Q: The target is a Cache domain-containing protein from Clostridium: MADKSGNGLNSGGQTVNISDRDYFKTAMSGTSTVSSPLTDKTTKKTLMTYSAPIKNNDQIVWVLSFARDAKEVSDKISTITFRKTVKTCLIDGNGTTIGHYDYKRVQEGENVIEIAKTNTELSELAKNFEKMKAGENGYGEYKFNGDKRVISYYSIPELNCSVGLMG

The starting minibinder is: MSEEERIKKFYKNNLKTLEVIAEISRKKFKKRGLSYKDIAEFVAMYEKEFKELMWDLALGFDEKEIDKFVEEKLQEFLEYRKKKNQ

In silico complex, binder last:
């Protein structure tokens, strides 16, 4: 948790300044957010930071933030789905993967729309991701490893994100 | 409830529960004359437990459960502070 100058405590109780971080700046503007994933090269963990402002008399005085291992988030989502073959993804407003059943996609910051420009095997999936990026709810078909698959997608406007169920 | 709706709630309620933890902690600490620095120590100490609560409430947001949990951890925190200040 950090004050309005960005001074706070890390999990080890050490003082740190986070004033230059995008999630801190977003929370100081009054918007709770989930950050883009960042991968620590040493630990190989990809972290997503949840942040919320703390207000006093309509003024933002502090920012509360918790970091989660993106792999743990992916694993948790698997426990709340009914079908063992249901595979999930989450993309932000730029089409960047910020949640995925294959953790490596999040770690790499995969953007299927951008990759499809040079990889025609992803053309059909990218068309669905374009609709997701546009905030549409629906479903579509795509080809994966020679198999026809379906993706269902659903906008979360409050987070400027879209979730996809790929099966 | 559909799988799509469960996943949407999971993401939305995680963030909403964090917001409510922040607001309830602010109110309870202010009522006791405690500072934002005290809140910072408190949330750092119980970060693991708060993250578990966020997941426990992911499919069923419950502000009263958050209030109970914050109050319980606040009492544990105050006992810890008393022992530390001996």

A: All structures and outcomes here are model predictions, untested by experiment.

Q: What does F10R+E19S do? In the binder's first helix, Phe10 lies against target Val73, Lys76, Ile77 and Ile80, and Glu19 hydrogen-bonds to target Ser32.

A: Predicted affinity is far lower. The variant cannot be placed reliably, so its contacts are unknown. Putting a charge on that largely hydrophobic patch may be costly, though either change could be responsible.

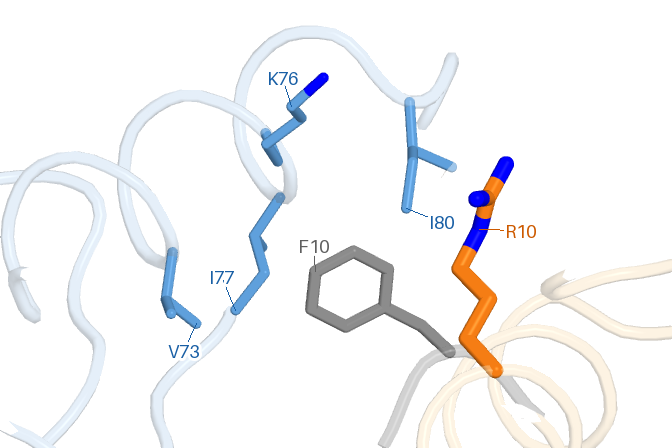
F10R beside target Val73, Lys76, Ile77 and Ile80, with the old side chain gray, the new one orange and target residues blue. Here and below, any dashes link polar atoms that lie close in one sampled model; the text counts only contacts that most of the models share.

Q: And Y11M? Next along the helix, Tyr11 touches target Ile77, Leu90 and Ile156.

A: This is predicted to bind better and becomes the parent sequence. Met11 keeps target Leu90 and Ile156 and trades Ile77 for Leu159. A flexible, nonpolar side chain probably fits these aliphatic residues better than a rigid ring with a hydroxyl.

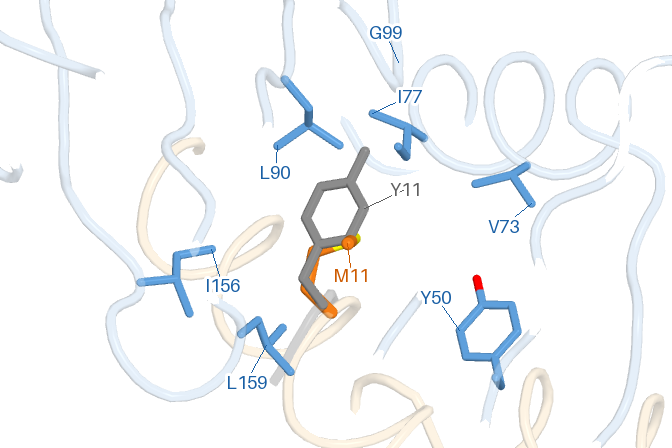
Y11M among target Ile77, Leu90, Ile156 and Leu159.

Q: What about K8L+L18I? Binder Lys8 contacts target Tyr154, Ile156 and Val163, while Leu18 rests on the target's strands at Tyr50, Ser51, Ala52, Leu64 and Phe66.

A: Predicted affinity is about the same, so the parent sequence stays. Leu8 retains only target Ile156, but Ile18 keeps all of leucine's partners, as might be expected of a similarly sized hydrophobic residue.

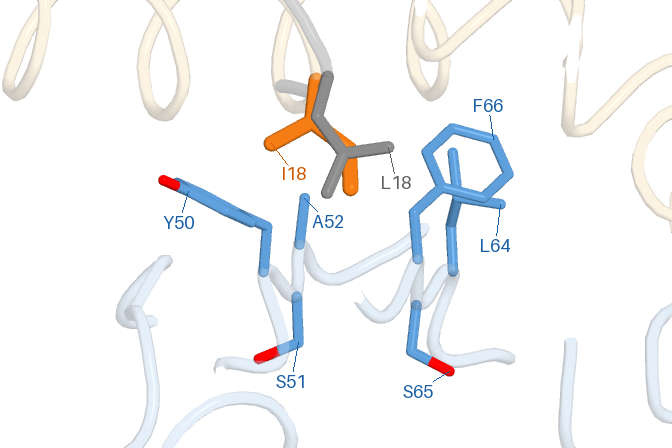
L18I against target Tyr50, Ala52, Leu64 and Phe66.

Q: In the binder's second helix, Trp55 meets target Arg68, Glu72 and Lys76. How does W55F fare?

A: It is predicted to be tolerated, with no real gain, and is not kept. Phe55 touches the same residues, so a smaller ring seems sufficient.

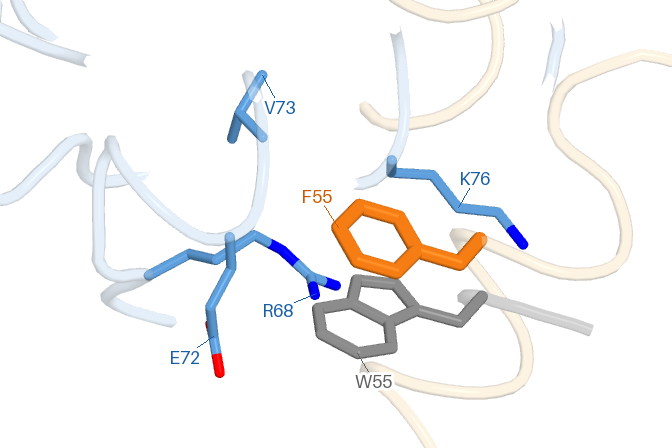
W55F near target Arg68, Glu72 and Lys76.

Q: What happens with M11R+L15F? Binder Met11 sits among target Leu90, Ile156 and Leu159, and Leu15 touches target Ser32, Thr33, Tyr50 and Leu159.

A: The pair is predicted to be severely damaging. Arg11 leaves its hydrophobic partners for a salt bridge with target Glu158, and Phe15 exchanges target Tyr50 and Leu159 for Val34. The charge pair probably cannot repay the lost nonpolar packing.

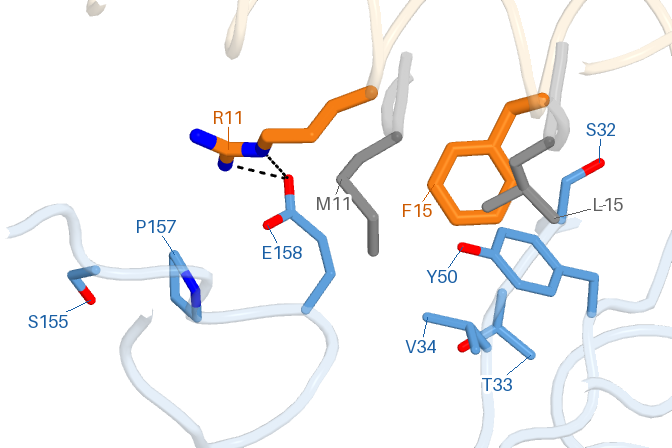
M11R+L15F with target Ser32, Thr33, Val34 and Glu158.

Q: And L18K+Y36F? Binder Leu18 covers the target patch around Ala52, and Tyr36, in the second helix, contacts target Val61 and Trp62.

A: This variant is predicted to bind worse. Lys18 loses target Ser51 and Ala52, and Phe36 shifts from Val61 toward the target's N-terminus. Lysine's charge plausibly suits the nonpolar patch poorly, but the effects are not separated.

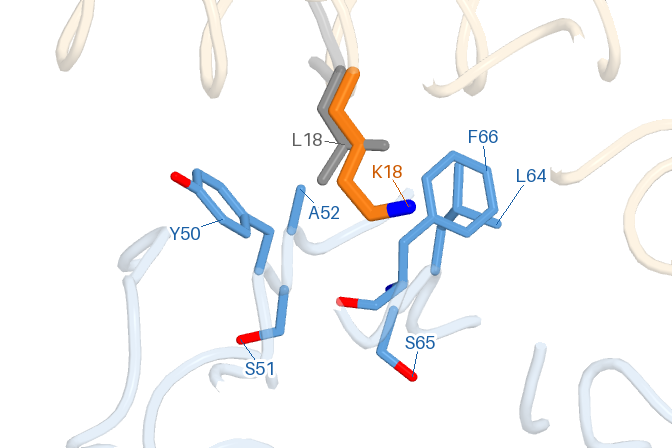
L18K beside target Tyr50, Ala52, Leu64 and Phe66.

Q: How about E3D+I39M? Binder Glu3 hydrogen-bonds to the target loop's backbone at Phe82 and Arg83 and forms a salt bridge with Arg83. Binder Ile39 touches target Met1.

A: Predicted affinity is higher, and both changes enter the parent sequence. The shorter Asp3 keeps the backbone bonds, here without the salt bridge, and Met39 still touches target Met1. Binder Glu4 swaps a hydrogen bond from target Tyr154 to Ser152. These contacts do not clearly explain the gain.

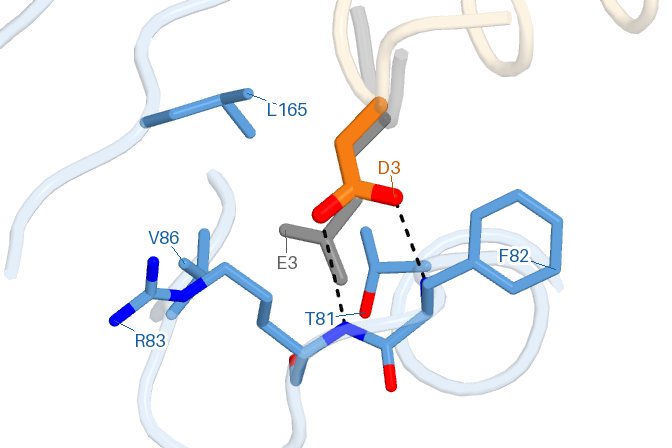
E3D at target Thr81, Phe82 and Arg83.

Q: Binder Val43, in the second helix, contacts target Met1, Leu64 and Phe66. What does V43T do?

A: It makes little predicted difference and is left out. Thr43 loses target Met1 but holds Leu64 and Phe66, perhaps because it shares valine's branched shape.

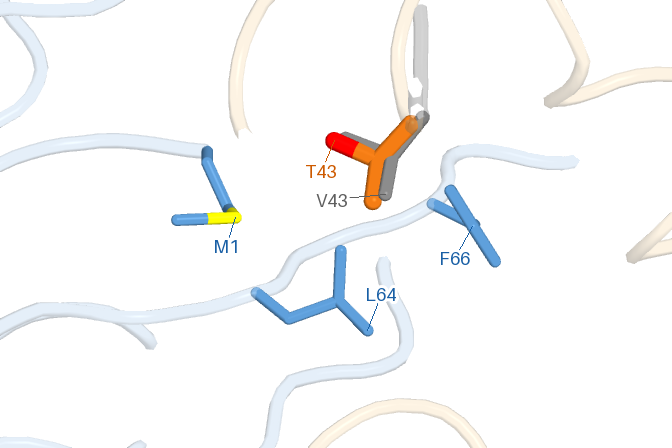
V43T near target Met1, Leu64 and Phe66.

Q: What of A22L+K37M? Binder Ala22 sits against target Leu64, and Lys37 only grazes target Trp62.

A: Predicted affinity is much lower. Leu22 adds target Ala52 and Ile54, and Met37 settles on Trp62, but binder Leu18 loses target Ser51 and binder Ala40 loses Trp62. The extra bulk at 22 may push the helices out of position.

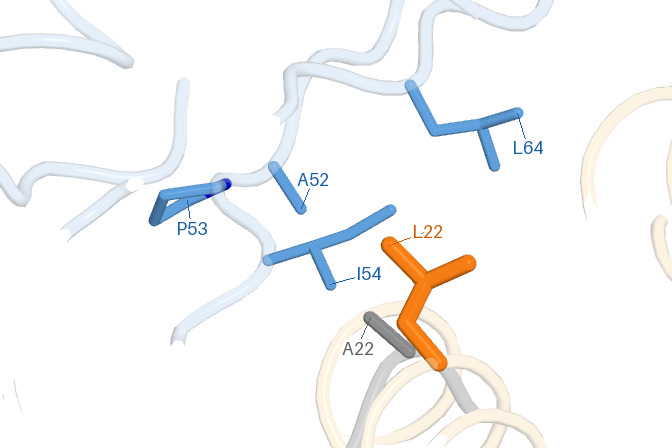
A22L among target Ala52, Ile54 and Leu64.

Q: And F10Y+Y36S? Binder Phe10 lies on target Lys76, Ile77 and Ile80, and Tyr36 on target Val61 and Trp62.

A: Together they are predicted to be damaging. Tyr10 loses target Ile77, and Ser36 loses Val61. Either the added hydroxyl at 10 or the missing ring at 36 could weaken hydrophobic packing.

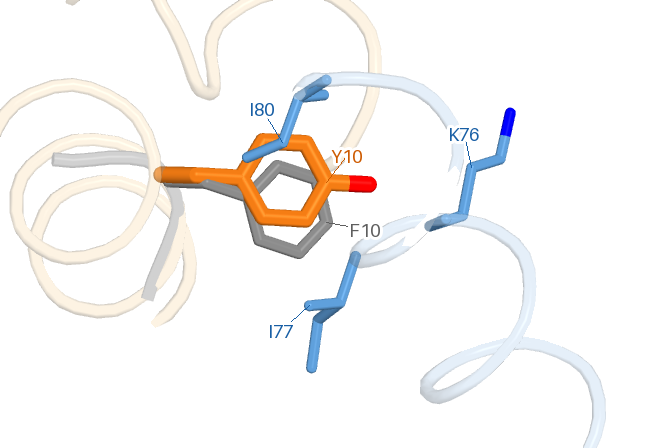
F10Y against target Lys76, Ile77 and Ile80.

Q: What about R6Y+R26S? In the first helix, Arg6 touches target Phe82 and hydrogen-bonds to the backbone of Ile80. Binder Arg26 touches target Ile54 and bonds to the backbone of Lys55.

A: The variant is predicted to bind worse. Tyr6 keeps only target Phe82, and Ser26 hardly reaches the target. Both backbone bonds disappear, a likely cost, since arginine offers hydrogen-bond donors on a long arm.

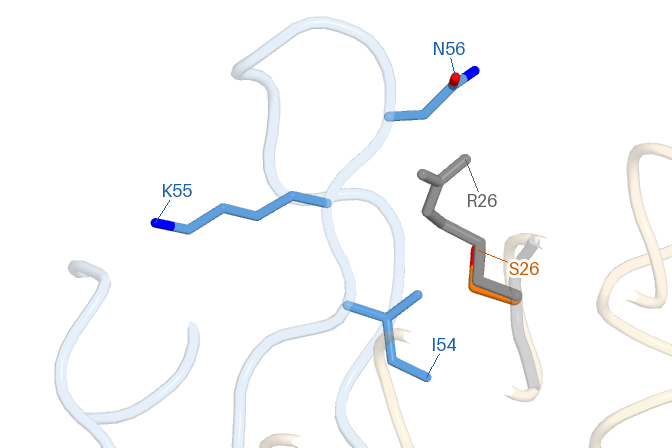
R26S near target Ile54, Lys55 and Asn56.

Q: Binder Asn14, midway along the first helix, touches target Tyr50. How does N14F fare?

A: Predicted affinity is lower. Phe14 contacts target Tyr50 and Arg68, while binder Met54 loses Tyr50 and binder Val43 loses target Met1. The ring may crowd the second helix.

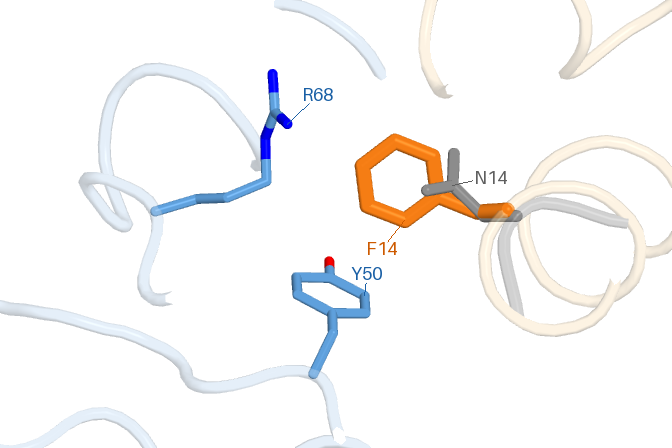
N14F beside target Tyr50 and Arg68.

Q: And I21M+E47R? Binder Ile21 brushes target Leu64, while Glu47 touches target Phe66 and hydrogen-bonds to the backbone of Ala67.

A: Predicted binding is essentially unchanged, and neither is adopted. Met21 finds no consistent partner, and Arg47 touches target Ser11 and Phe66 without the hydrogen bond, suggesting that bond is dispensable.

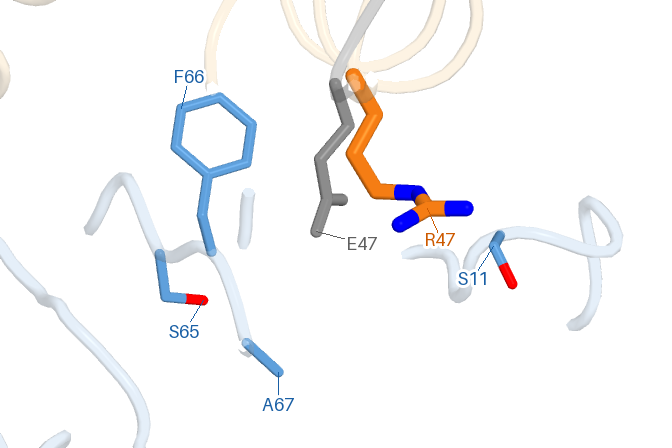
E47R near target Ser11, Phe66 and Ala67.

Q: What does K12Q+R26W do? Binder Lys12 touches target Ile156 and forms a salt bridge with Glu158, and Arg26 touches target Ile54 and bonds to the Lys55 backbone.

A: It is predicted to bind worse. Gln12 loses target Ile156 and only hydrogen-bonds to Glu158. Trp26 gains target Trp62 and a bond to Asn56, which apparently do not make up for the lost salt bridge and backbone bond.

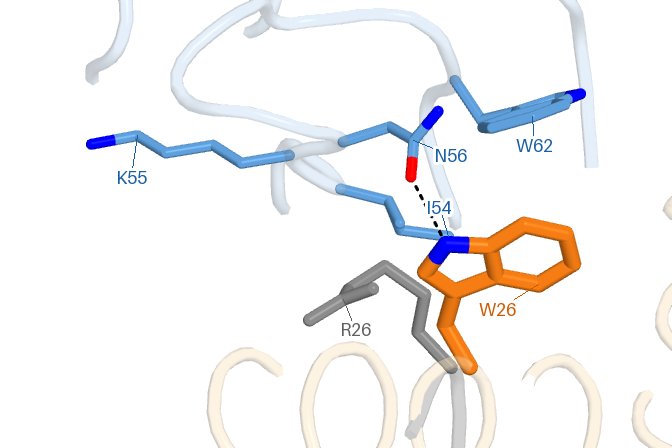
R26W among target Ile54, Lys55, Asn56 and Trp62.

Q: How about K51V+W55F? Binder Lys51 touches target Phe66 and Arg68 and hydrogen-bonds to the Ala67 backbone. Trp55 meets target Arg68, Glu72 and Lys76.

A: This pair is predicted to be advantageous and joins the parent sequence. Val51 keeps target Phe66 and Arg68 but loses the Ala67 bond, and Phe55 adds target Val73. Since W55F alone is neutral, K51V or the combination probably matters, perhaps by removing a positive charge beside target Arg68.

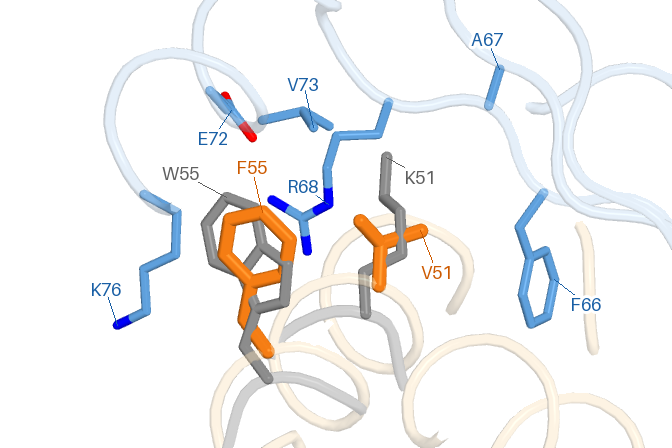
K51V+W55F with target Phe66, Arg68, Glu72 and Val73.

Q: And R26M+Y36M? Binder Arg26 holds target Ile54 and the Lys55 backbone, and Tyr36 now touches target Met1, Val61 and Trp62.

A: Predicted affinity is lower. Met26 touches target Ile54 and Asn56 but cannot supply the backbone bond, and Met36 retains only Trp62. Every replacement at 26 loses that bond and every one at 36 loses target Val61, so both may matter, though neither position changes alone.

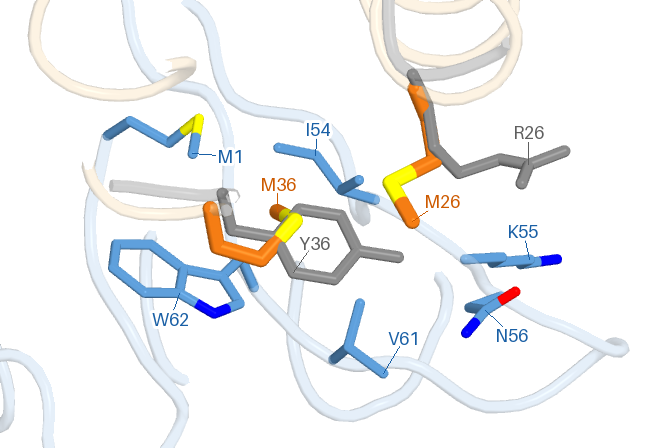
R26M+Y36M with target Ile54, Lys55, Val61 and Trp62.

Q: What about K48D+E52D? In the second helix, Lys48 has no lasting target partner, and Glu52 lies near the like-charged target Glu72.

A: Predicted affinity stays about level, and the parent sequence stands. Both aspartates form salt bridges with target Arg68, but binder Val51's backbone loses its bond to that residue, which may offset them.

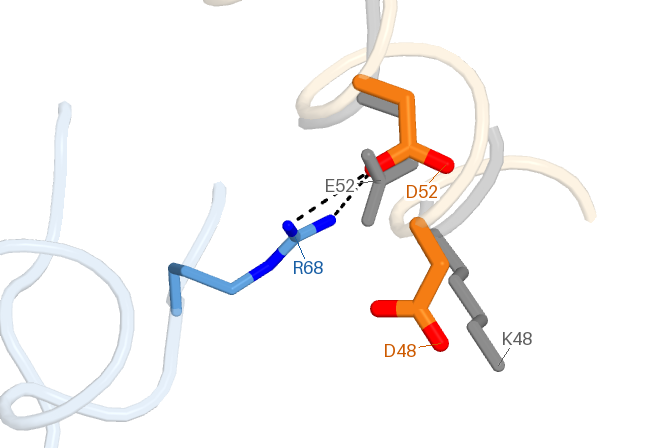
K48D+E52D around target Arg68.

Q: Which design is best overall?

A: The one carrying E3D+Y11M+I39M+K51V+W55F, which has a confidently modelled interface and is predicted to bind far better than the start: MSDEERIKKFMKNNLKTLEVIAEISRKKFKKRGLSYKDMAEFVAMYEKEFVELMFDLALGFDEKEIDKFVEEKLQEFLEYRKKKNQ

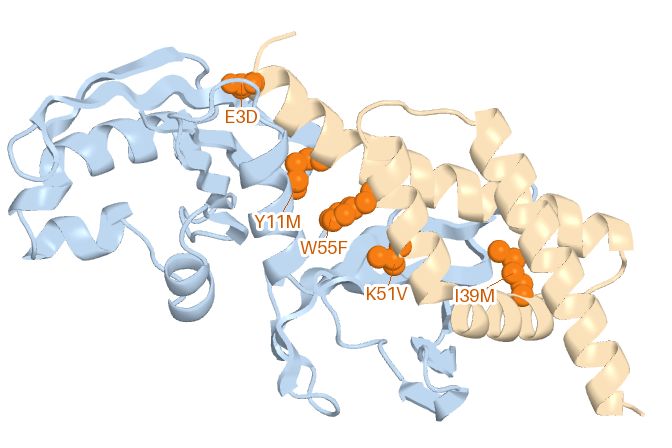
The final complex, with the target pale blue, the binder pale orange and side chains that differ from the start as orange spheres.

Q: What does this target want from a binder?

A: The predictions favor a nonpolar face on the binder's first helix: Ile7 and Phe10 against target Ile77 and Ile80, flexible Met11 against target Leu90, Ile156 and Leu159, and aliphatic residues at 15 and 18 around target Tyr50. On the second helix they favor Tyr36 at target Val61 and Trp62, and Val51 with Phe55 around target Arg68.

Polar anchors appear to complete the interface: binder Asp3, Arg6 and Arg26 bonding to the target's backbone, and Lys12 pairing with target Glu158. Binder positions 43 and 47 seem more forgiving.

The predictions argue against positive charges at binder positions 10, 11 and 18, extra bulk at 14 or 22, and replacing Arg26 or Tyr36, although most of that evidence comes from paired changes. New salt bridges or added contacts do not by themselves ensure higher predicted affinity.